# Mutating a minibinder against a Stigmatella PTS IIA component

A leucine on a target helix lies at the heart of this site, with small residues nearby and arginines farther out. The target is the IIA component of a Stigmatella phosphotransferase system (PTS), and the binder is a three-helix protein of 63 residues. All structures and changes in binding described here are computed, and none has been checked by experiment.

Target sequence: MRFTDFLSEERIRPALRARERVGVVYELAELLALRGPVQQGVLGRLLLERERIAGTVLAGGVAIPHCRLEGLPRITACVGIQHEGCFFGEPEEGRVRIFVGLVSPMNTSGLHLNLLARIAGMLREPSLREELLATPTAAGILQLLVQAEESHVARMARRGGLVLVEGAGSGHA

Starting binder: MFTRSELREIFRRLIDEFEREVGDDDLEGFNFDDAFEFFIDELEDGGLTSYADLRRLFRALMI

Backbone model:
């Protein structure tokens, strides 16, 4: 399973219009609600409720608003870029520019956690964050994320095998 | 107050509990270290200091 299996071009907004936390959440909820049975307003409220339990801001100006809910037929993801930066959590966490939204059915708890960890791990790379901010189209952002996930999965497979750990010096070129 | 090593052990136990609940082939490609760093980031924002609070935070990530 790949994170990008749950993302489509129509759920990527290269330039979010909302400038503040609540507006951003509802704009992400709009993307998540596309062609689905759960309305934007319901998703927006649940995402805000989840955010109040423990914020989802990560280092490097990233946030991953997420929740699980009944009545959702499948895992759905979205991506939004706010180029000016939005205070989404505590002031000391700074402005957030990269938003990845994730909503999941209640019966997908294992996959939900795995996808959150995958997204966070991918976006820890400063080069990916910089490339996302520099890419003006939804199609370009999707392609970047597909390629970044392929690279991330390959690195994790090498770290999971004993052989990969012993090869730390093999990058002599 | 928990040390990072204690938090890692607590997180491992929470993951083990979760896996028993879900019985999970869907953890293919799961990275424990990435998930732990995500959990730590959430914890530092919340200021949680008890096992019950940590378990509640972990369970909240699953809602």
């Amino acid at each position: 399973m790949r994170f990008t299996d749950f993302l489509s071009e129509e759920r990527i907004r290269p330039a979010l219009r909302a400038r503040e936390r609540v507006g951003v959440v509802y704009e992400l909820a709009e993307l998540l609600a596309l062609r689905g049975p759960v309305q934007q307003g319901v998703l927006g409220r649940l995402l805000l409720e989840r955010e109040r339990i423990a914020g989802t801001v990560l280092a490097g100006g990233v946030a991953i608003p997420h929740c699980r809910l009944e009545g959702l037929p499948r895992i759905t993801a979205c991506v939004g870029i706010q180029h000016e930066g939005c205070f989404f959590g505590e002031p000391e966490e700074g402005r957030v520019r990269i938003f990845v939204g994730l909503v999941s059915p209640m019966n997908t708890s294992g996959l939900h956690l795995n996808l959150l960890a995958r997204i966070a791990g991918m976006l820890r790379e400063p080069s990916l964050r910089e490339e996302l901010l520099a890419t003006p189209t939804a199609a370009g952002i999707l392609q970047l994320l597909v390629q970044a996930e392929e690279s991330h999965v390959a690195r994790m497979a090498r770290r999971g095998g004993l052989v990969l750990v012993e090869g730390a010096g093999s990058g002599h070129a | 107050m928990f040390t990072r090593s204690e938090l890692r052990e607590i997180f491992r136990r929470l993951i083990d509990e979760f896996e028993r609940e879900v019985g999970d082939d869907d953890l293919e490609g799961f990275n424990f270290d990435d998930a732990f760093e995500f959990f730590i980031d959430e914890l530092e924002d919340g200021g949680l200091t008890s096992y019950a609070d940590l378990r509640r935070l972990f369970r909240a990530l699953m809602i």

Each mutant is compared with the parent sequence, the best design so far. Mutations are always in the binder.

## Phe30Leu

Binder Phe30, in a loop, rests against target Leu113 and Asn114. What does Phe30Leu do to affinity?

Prediction: It raises it greatly, and this mutant becomes the parent sequence. The binder shifts, Leu30 meets target Gly110 and Leu113, and binder Met62 leaves Leu113. The smaller side chain probably lets the loop settle against the target helix.

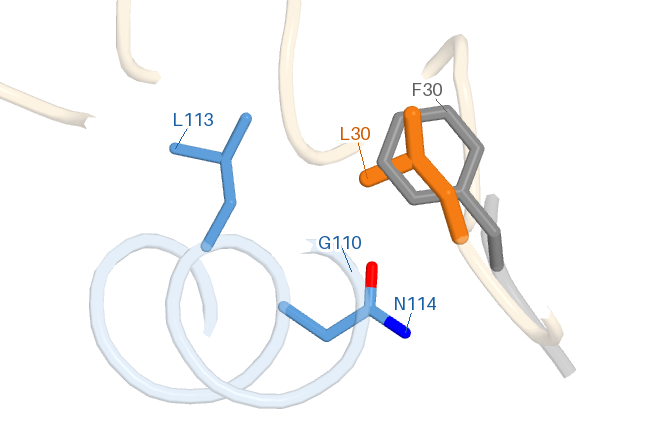
Phe30Leu near target Gly110, Leu113 and Asn114, with the old binder laid onto the new pose (old side chain gray, new orange, target blue). These views use one predicted model apiece and draw its polar contacts as dashes; only those that persist from model to model count as bonds in the text.

## Gly46Lys/Met62Leu

Gly46, in helix 2, has no lasting target contact. Met62, in helix 3, touches target Ser109 and hydrogen-bonds through its backbone to Arg68. Is Gly46Lys/Met62Leu neutral for binding?

Prediction: No, it is beneficial, and both mutations are kept. Leu62 preserves those contacts, Lys46 hydrogen-bonds to the target's Gly55 backbone, and binder Leu61 gains a backbone bond to His112. Lysine's reach may help, but either mutation could be responsible.

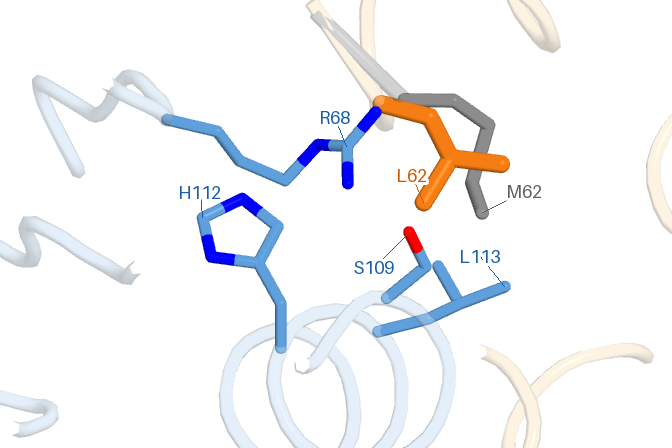
Met62Leu beside target Arg68, Ser109, His112 and Leu113.

## Leu27Gln/Phe38Tyr

Loop residue Leu27 touches target Ser109, while Phe38, in helix 2, covers Leu116, Ala117 and Ala120. Up, down or flat: how does Leu27Gln/Phe38Tyr affect binding?

Prediction: Sharply down. Tyr38 covers the same patch, but Gln27 makes no stable contact, and binder Asp26 loses contacts with target residues 107 to 109. A loosened loop or a hydroxyl on a nonpolar patch could explain it.

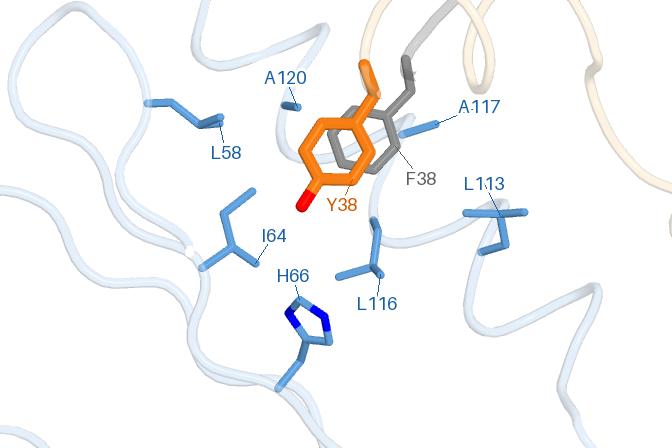
Phe38Tyr over target Leu116, Ala117 and Ala120.

## Asp26Gln

Loop residue Asp26 forms a salt bridge with target Arg68 and hydrogen bonds along Asn107, Thr108, Ser109 and Gly110. With Asp26Gln, would binding strengthen?

Prediction: No, it would weaken greatly. Only the backbone bonds to Ser109 and Gly110 survive. The short, charged aspartate probably suits the start of this target helix, where backbone NH groups need acceptors, better than a longer, neutral amide.

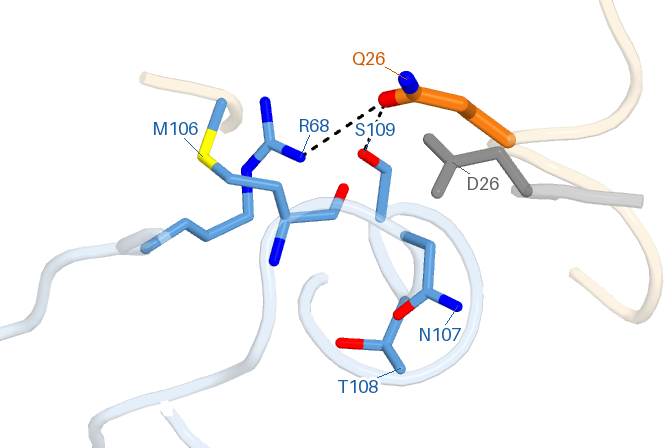
Asp26Gln near target Arg68, Asn107, Thr108 and Ser109.

## Asp26Leu/Leu30Thr/Asn31Ser

Asp26 makes that polar network, Leu30 touches target Gly110 and Leu113, and Asn31's backbone bonds to Asn114. What does Asp26Leu/Leu30Thr/Asn31Ser do to affinity?

Prediction: It reduces it greatly. No reliable pose emerges, so new contacts cannot be read. Removing both a carboxylate and nonpolar bulk plausibly leaves the loop without a grip.

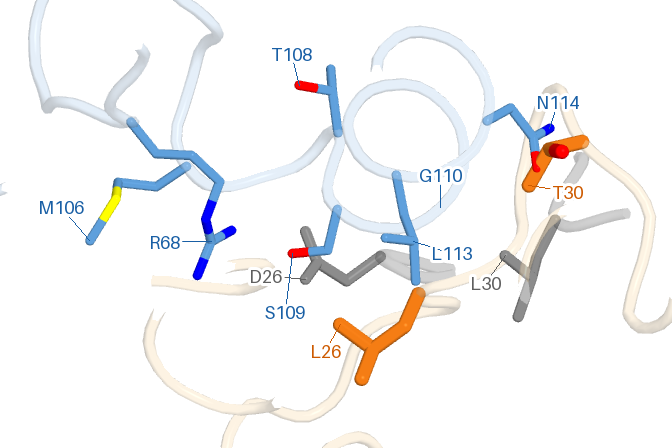
Asp26Leu and Leu30Thr, laid onto the earlier pose, near target Arg68, Ser109, Gly110 and Leu113.

## Asp26Leu/Ile63Leu

Asp26 bonds to target Arg68 and residues 107 to 110, and the terminal Ile63 leans on Ile53. Is Asp26Leu/Ile63Leu neutral?

Prediction: No, it is very detrimental. Leu26 touches only Ser109, and Leu63 merely grazes the target. Leucine's side chain cannot hydrogen-bond, which fits a need for aspartate at 26, though Leu63 may share the blame.

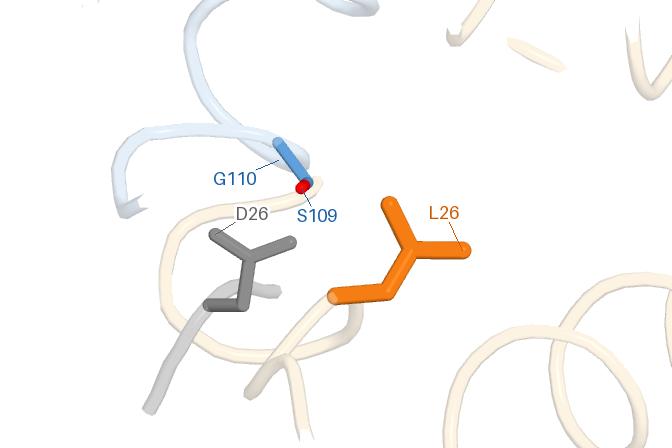
Asp26Leu beside target Ser109 and Gly110, with the old binder laid onto the new pose.

## Ala60Asp

Ala60, in helix 3, bonds through its backbone to target Arg50. Does Ala60Asp send binding up, down or leave it flat?

Prediction: Down. Asp60 keeps that bond and touches Ala54 but forms no salt bridge. Despite gains elsewhere, binder Lys46, Arg56 and Leu61 lose hydrogen bonds to target Gly55, Ile53 and His112. A larger side chain may unseat this end of the binder.

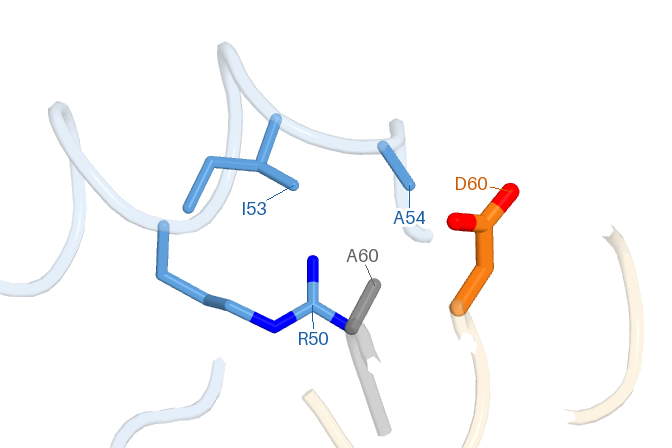
Ala60Asp near target Arg50, Ile53 and Ala54.

## Asp34Pro/Ala60Leu/Leu62Ile

Asp34, in helix 2, grazes target Ala117 and Met156. Ala60 bonds to Arg50, and Leu62 contacts Arg68 and Ser109. Would Asp34Pro/Ala60Leu/Leu62Ile strengthen binding?

Prediction: No, binding would be much weaker. Leu60 adds contact with Ile53 and Ala54, Ile62 leaves Ser109, and the three bonds lost with Ala60Asp vanish again. Bulk at 60 is one suspect, and proline's strain on a helix is another.

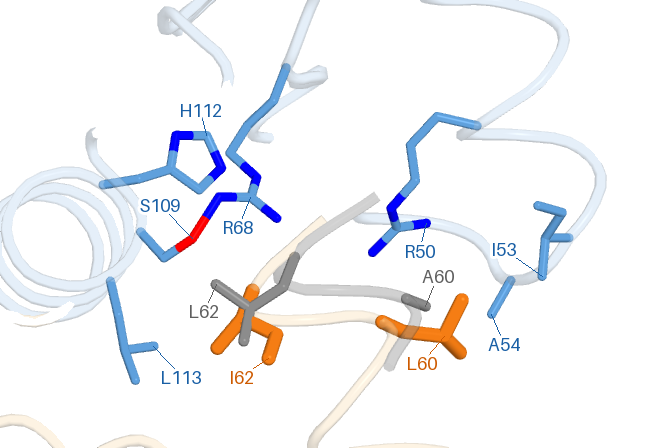
Ala60Leu and Leu62Ile near target Arg50, Ile53, Ala54, Arg68 and Ser109.

## Ala35Tyr/Phe38Val

In helix 2, Ala35 sits against target Leu113, and Phe38 spans Leu116, Ala117 and Ala120. What happens to affinity with Ala35Tyr/Phe38Val?

Prediction: It falls steeply, and no dependable pose is found. Tyrosine may crowd a space sized for a methyl group, while valine may be too short to cover the patch.

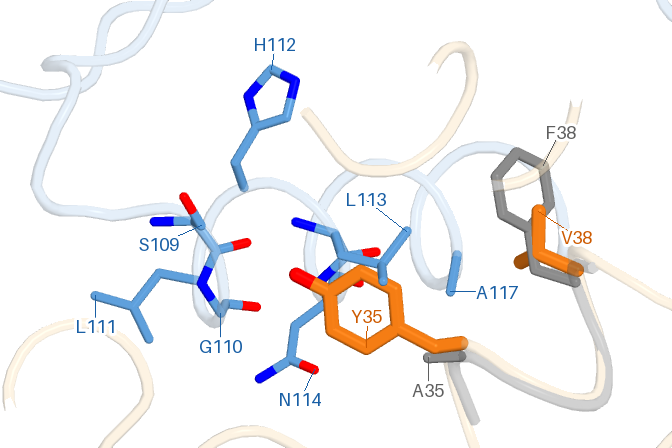
Phe38Val and Ala35Tyr, laid onto the earlier pose, near target Leu113, Asn114 and Ala117.

## Glu28Ile/Asn31Thr

Loop residue Glu28 brushes target Gly110 and Leu111, and Asn31's backbone bonds to Asn114. Is Glu28Ile/Asn31Thr neutral?

Prediction: No, it is detrimental. The contacts stay the same and do not explain the loss. Both new residues branch at the beta carbon, which might restrict the loop's shape.

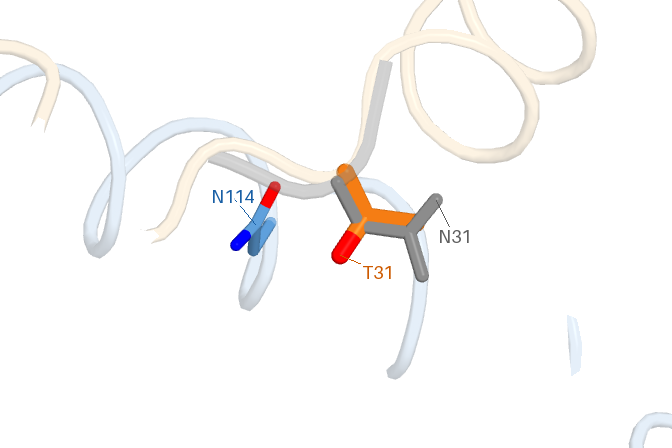
Asn31Thr beside target Asn114.

## Leu27Met/Asp34Glu/Ile63Ala

Leu27 touches target Ser109, Asp34 skims Ala117 and Met156, and Ile63 rests on Ile53. Up, down or flat for Leu27Met/Asp34Glu/Ile63Ala?

Prediction: Up, and all three mutations enter the parent sequence. Met27 spans Ser109 and Gly110, Glu34 forms a salt bridge with Arg118 and a hydrogen bond with His152, and Ala63 pairs backbones with Arg68. Binder Leu61 gains Leu116, while Asp26 and Lys46 shed some contacts. Glutamate's extra reach is an appealing explanation, but its contribution is not isolated.

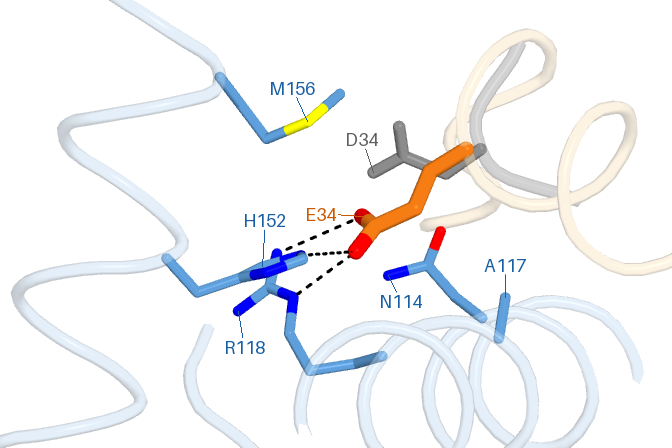
Asp34Glu near target Ala117, Arg118 and His152.

## Leu61Glu

Leu61, in helix 3, nestles against target Leu113 and Leu116, and its backbone bonds to His112. Would Leu61Glu make binding stronger?

Prediction: No, it would weaken it. Glu61 trades those contacts for a salt bridge with Arg50 and a hydrogen bond with His66. These apparently fail to repay the lost hydrophobic packing and the cost of stripping water from a charge.

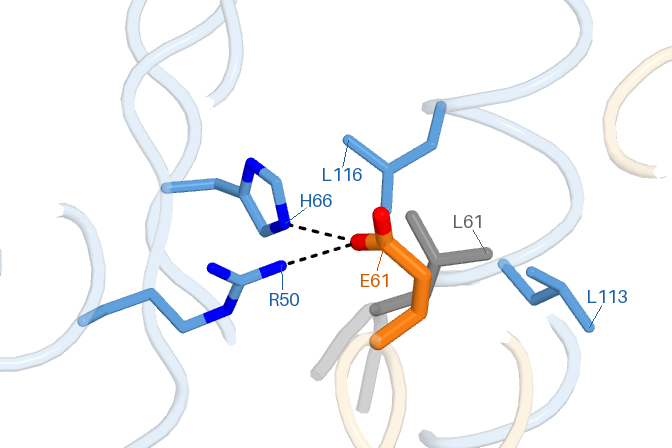
Leu61Glu among target Arg50, His66, Leu113 and Leu116.

## Ala35Ile/Phe38Leu

Ala35 meets target Leu113, and Phe38 lies over Leu116, Ala117 and Ala120. What does Ala35Ile/Phe38Leu do to affinity?

Prediction: It lowers it greatly. The binder shifts and Ile35 adds Ala117, but both Leu38 and binder Leu61 lose Leu116. As with Ala35Tyr/Phe38Val, enlarging 35 while shrinking 38 seems to spoil the fit between helices.

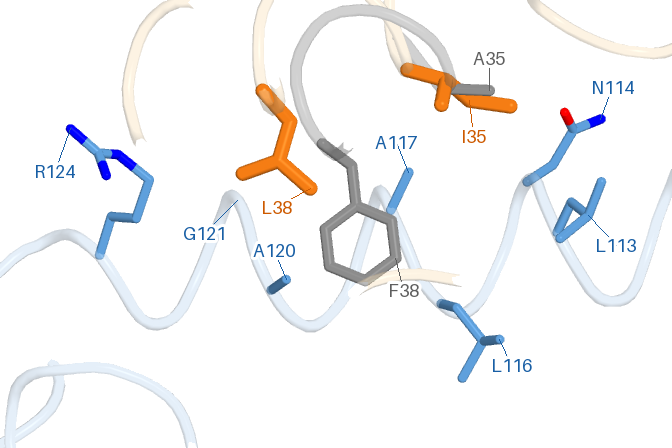
Phe38Leu and Ala35Ile against target Leu113, Leu116, Ala117 and Ala120.

## Leu30Gln/Glu34Gln/Lys46Gln

Leu30 touches target Gly110, Leu113 and Asn114, and Glu34 engages Arg118 and His152. Lys46 now pairs with Glu93 and bonds to the Val57 backbone. Is Leu30Gln/Glu34Gln/Lys46Gln neutral?

Prediction: No, it is highly detrimental. Gln30 retains only Gly110, Gln34 turns to Asn114 and Ala117, and Gln46 just brushes Gly55. Binder Asp26 also loses its backbone bonds. Two salt bridges and a hydrophobic contact go together, so their costs cannot be separated.

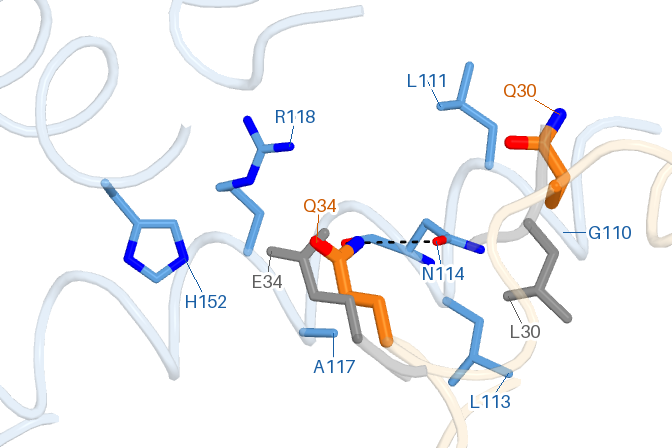
Glu34Gln and Leu30Gln near target Gly110, Leu113, Asn114 and Arg118.

## Met27Tyr

Met27 lies across target Ser109 and Gly110. Does binding go up, down or stay flat with Met27Tyr?

Prediction: Down. Tyr27 finds no lasting contact, and binder Asp26 loses its hold on Asn107, Ser109 and Gly110. The rigid ring probably fits poorly here and disturbs its neighbor.

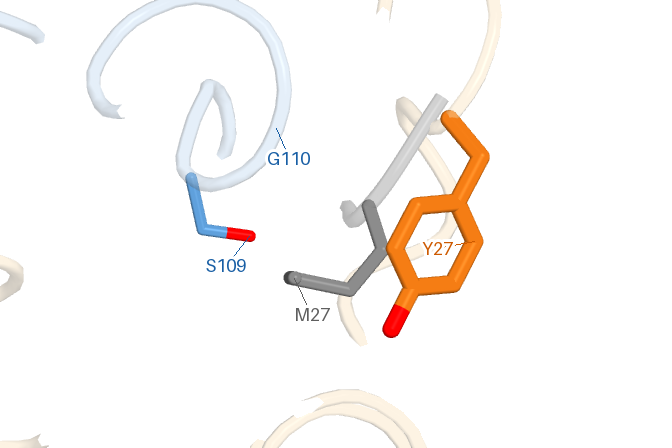
Met27Tyr near target Ser109 and Gly110.

## Met27Ile/Phe38Tyr/Asp41Glu

Met27 touches target Ser109 and Gly110, Phe38 covers Leu116, Ala117 and Ala120, and Asp41, in helix 2, pairs with Arg124. Would Met27Ile/Phe38Tyr/Asp41Glu strengthen binding?

Prediction: No, it would weaken instead. Ile27 loses Gly110 and Tyr38 adds Leu113. Glu41 keeps its salt bridge, but binder Asp45 loses its own with Arg124. The longer acid may displace Asp45, although both other mutations remain suspects.

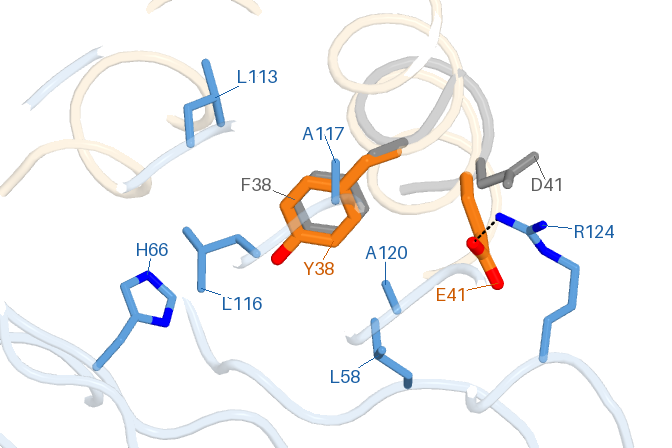
Phe38Tyr and Asp41Glu near target Leu113, Leu116, Ala120 and Arg124.

## Leu62Val

Leu62 touches target Ser109 and bonds through its backbone to Arg68. What does Leu62Val do to affinity?

Prediction: It leaves it about the same, and the parent sequence stays. Val62 keeps the Arg68 bond but leaves Ser109, while other contacts come and go. The backbone probably matters more here than side-chain length.

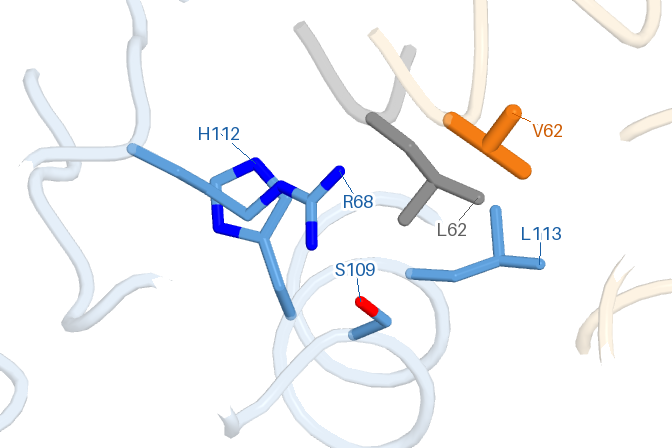
Leu62Val beside target Arg68 and Ser109.

## Glu28Ala/Leu61Ile/Leu62Gln

Glu28 grazes target Gly110 and Leu111, Leu61 contacts His112, Leu113 and Leu116, and Leu62 contacts Arg68 and Ser109. Is Glu28Ala/Leu61Ile/Leu62Gln neutral?

Prediction: No, it is detrimental. Ala28 gains a backbone bond with Leu111, but Ile61 and Gln62 hardly reach the target. The loosened end of helix 3 likely outweighs that gain.

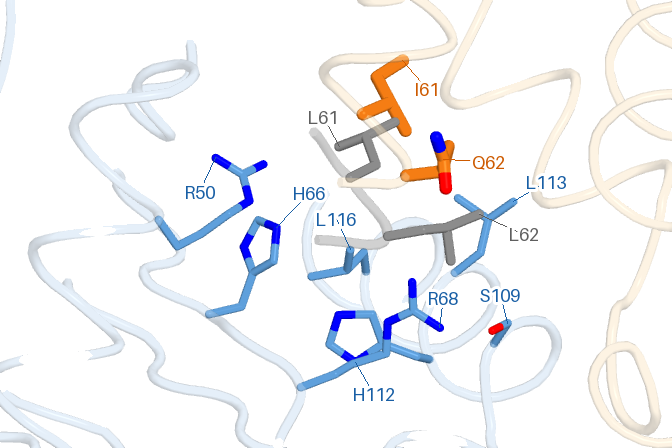
Leu61Ile and Leu62Gln near target Arg68, His112, Leu113 and Leu116.

## Asn31His

Asn31 bonds to target Asn114 through its backbone. Up, down or flat for Asn31His?

Prediction: Essentially flat, so the parent sequence stays. His31 keeps the bond and adds packing against Asn114, which seems to contribute little.

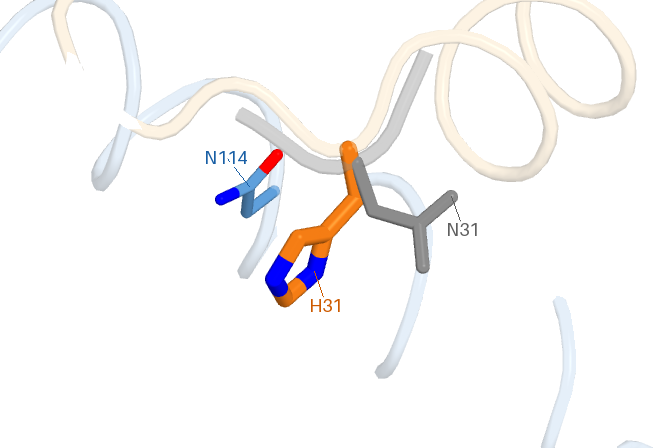
Asn31His beside target Asn114.

## The best design

The best design carries Leu27Met/Phe30Leu/Asp34Glu/Gly46Lys/Met62Leu/Ile63Ala. It is predicted to bind far better than the starting binder, with a confidently modelled interface.

Final binder: MFTRSELREIFRRLIDEFEREVGDDDMEGLNFDEAFEFFIDELEDKGLTSYADLRRLFRALLA

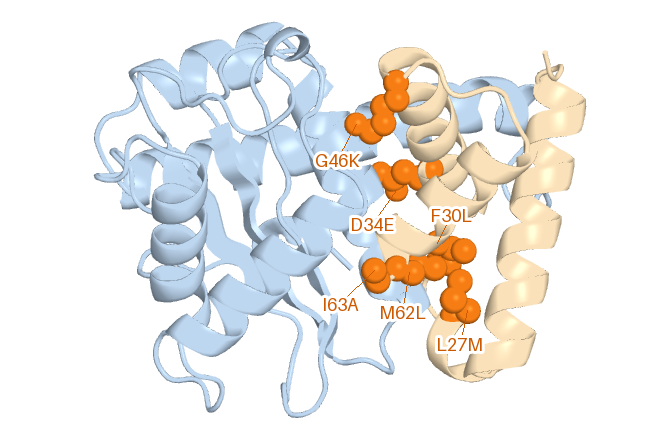
The final complex, with the target pale blue, the binder pale orange and side chains that differ from the start as orange spheres.

## What this target wants

The predictions favor closely fitted nonpolar side chains along the target helix from Ser109 to Ala120: binder Leu30 and Leu61 against Leu113, flexible Met27 over Ser109 and Gly110, and small Ala35 beside aromatic Phe38. Positions 35 and 38 change only alongside other mutations, so their individual roles are less certain.

Around this core, they favor aspartate at 26, at the start of the target helix. The best design also places Glu34 by target Arg118 and His152, Asp41 and Asp45 by Arg124, and Lys46 by Glu93. Binder residues 60 to 63 hold target Arg50, Arg68 and His112 through backbone bonds. Valine at 62 and histidine at 31 are tolerated.

The predictions argue against replacing Asp26, putting aromatic rings at 27 or 30, enlarging Ala60, pairing a larger 35 with a smaller 38, or trading Leu61's hydrophobic packing for a salt bridge.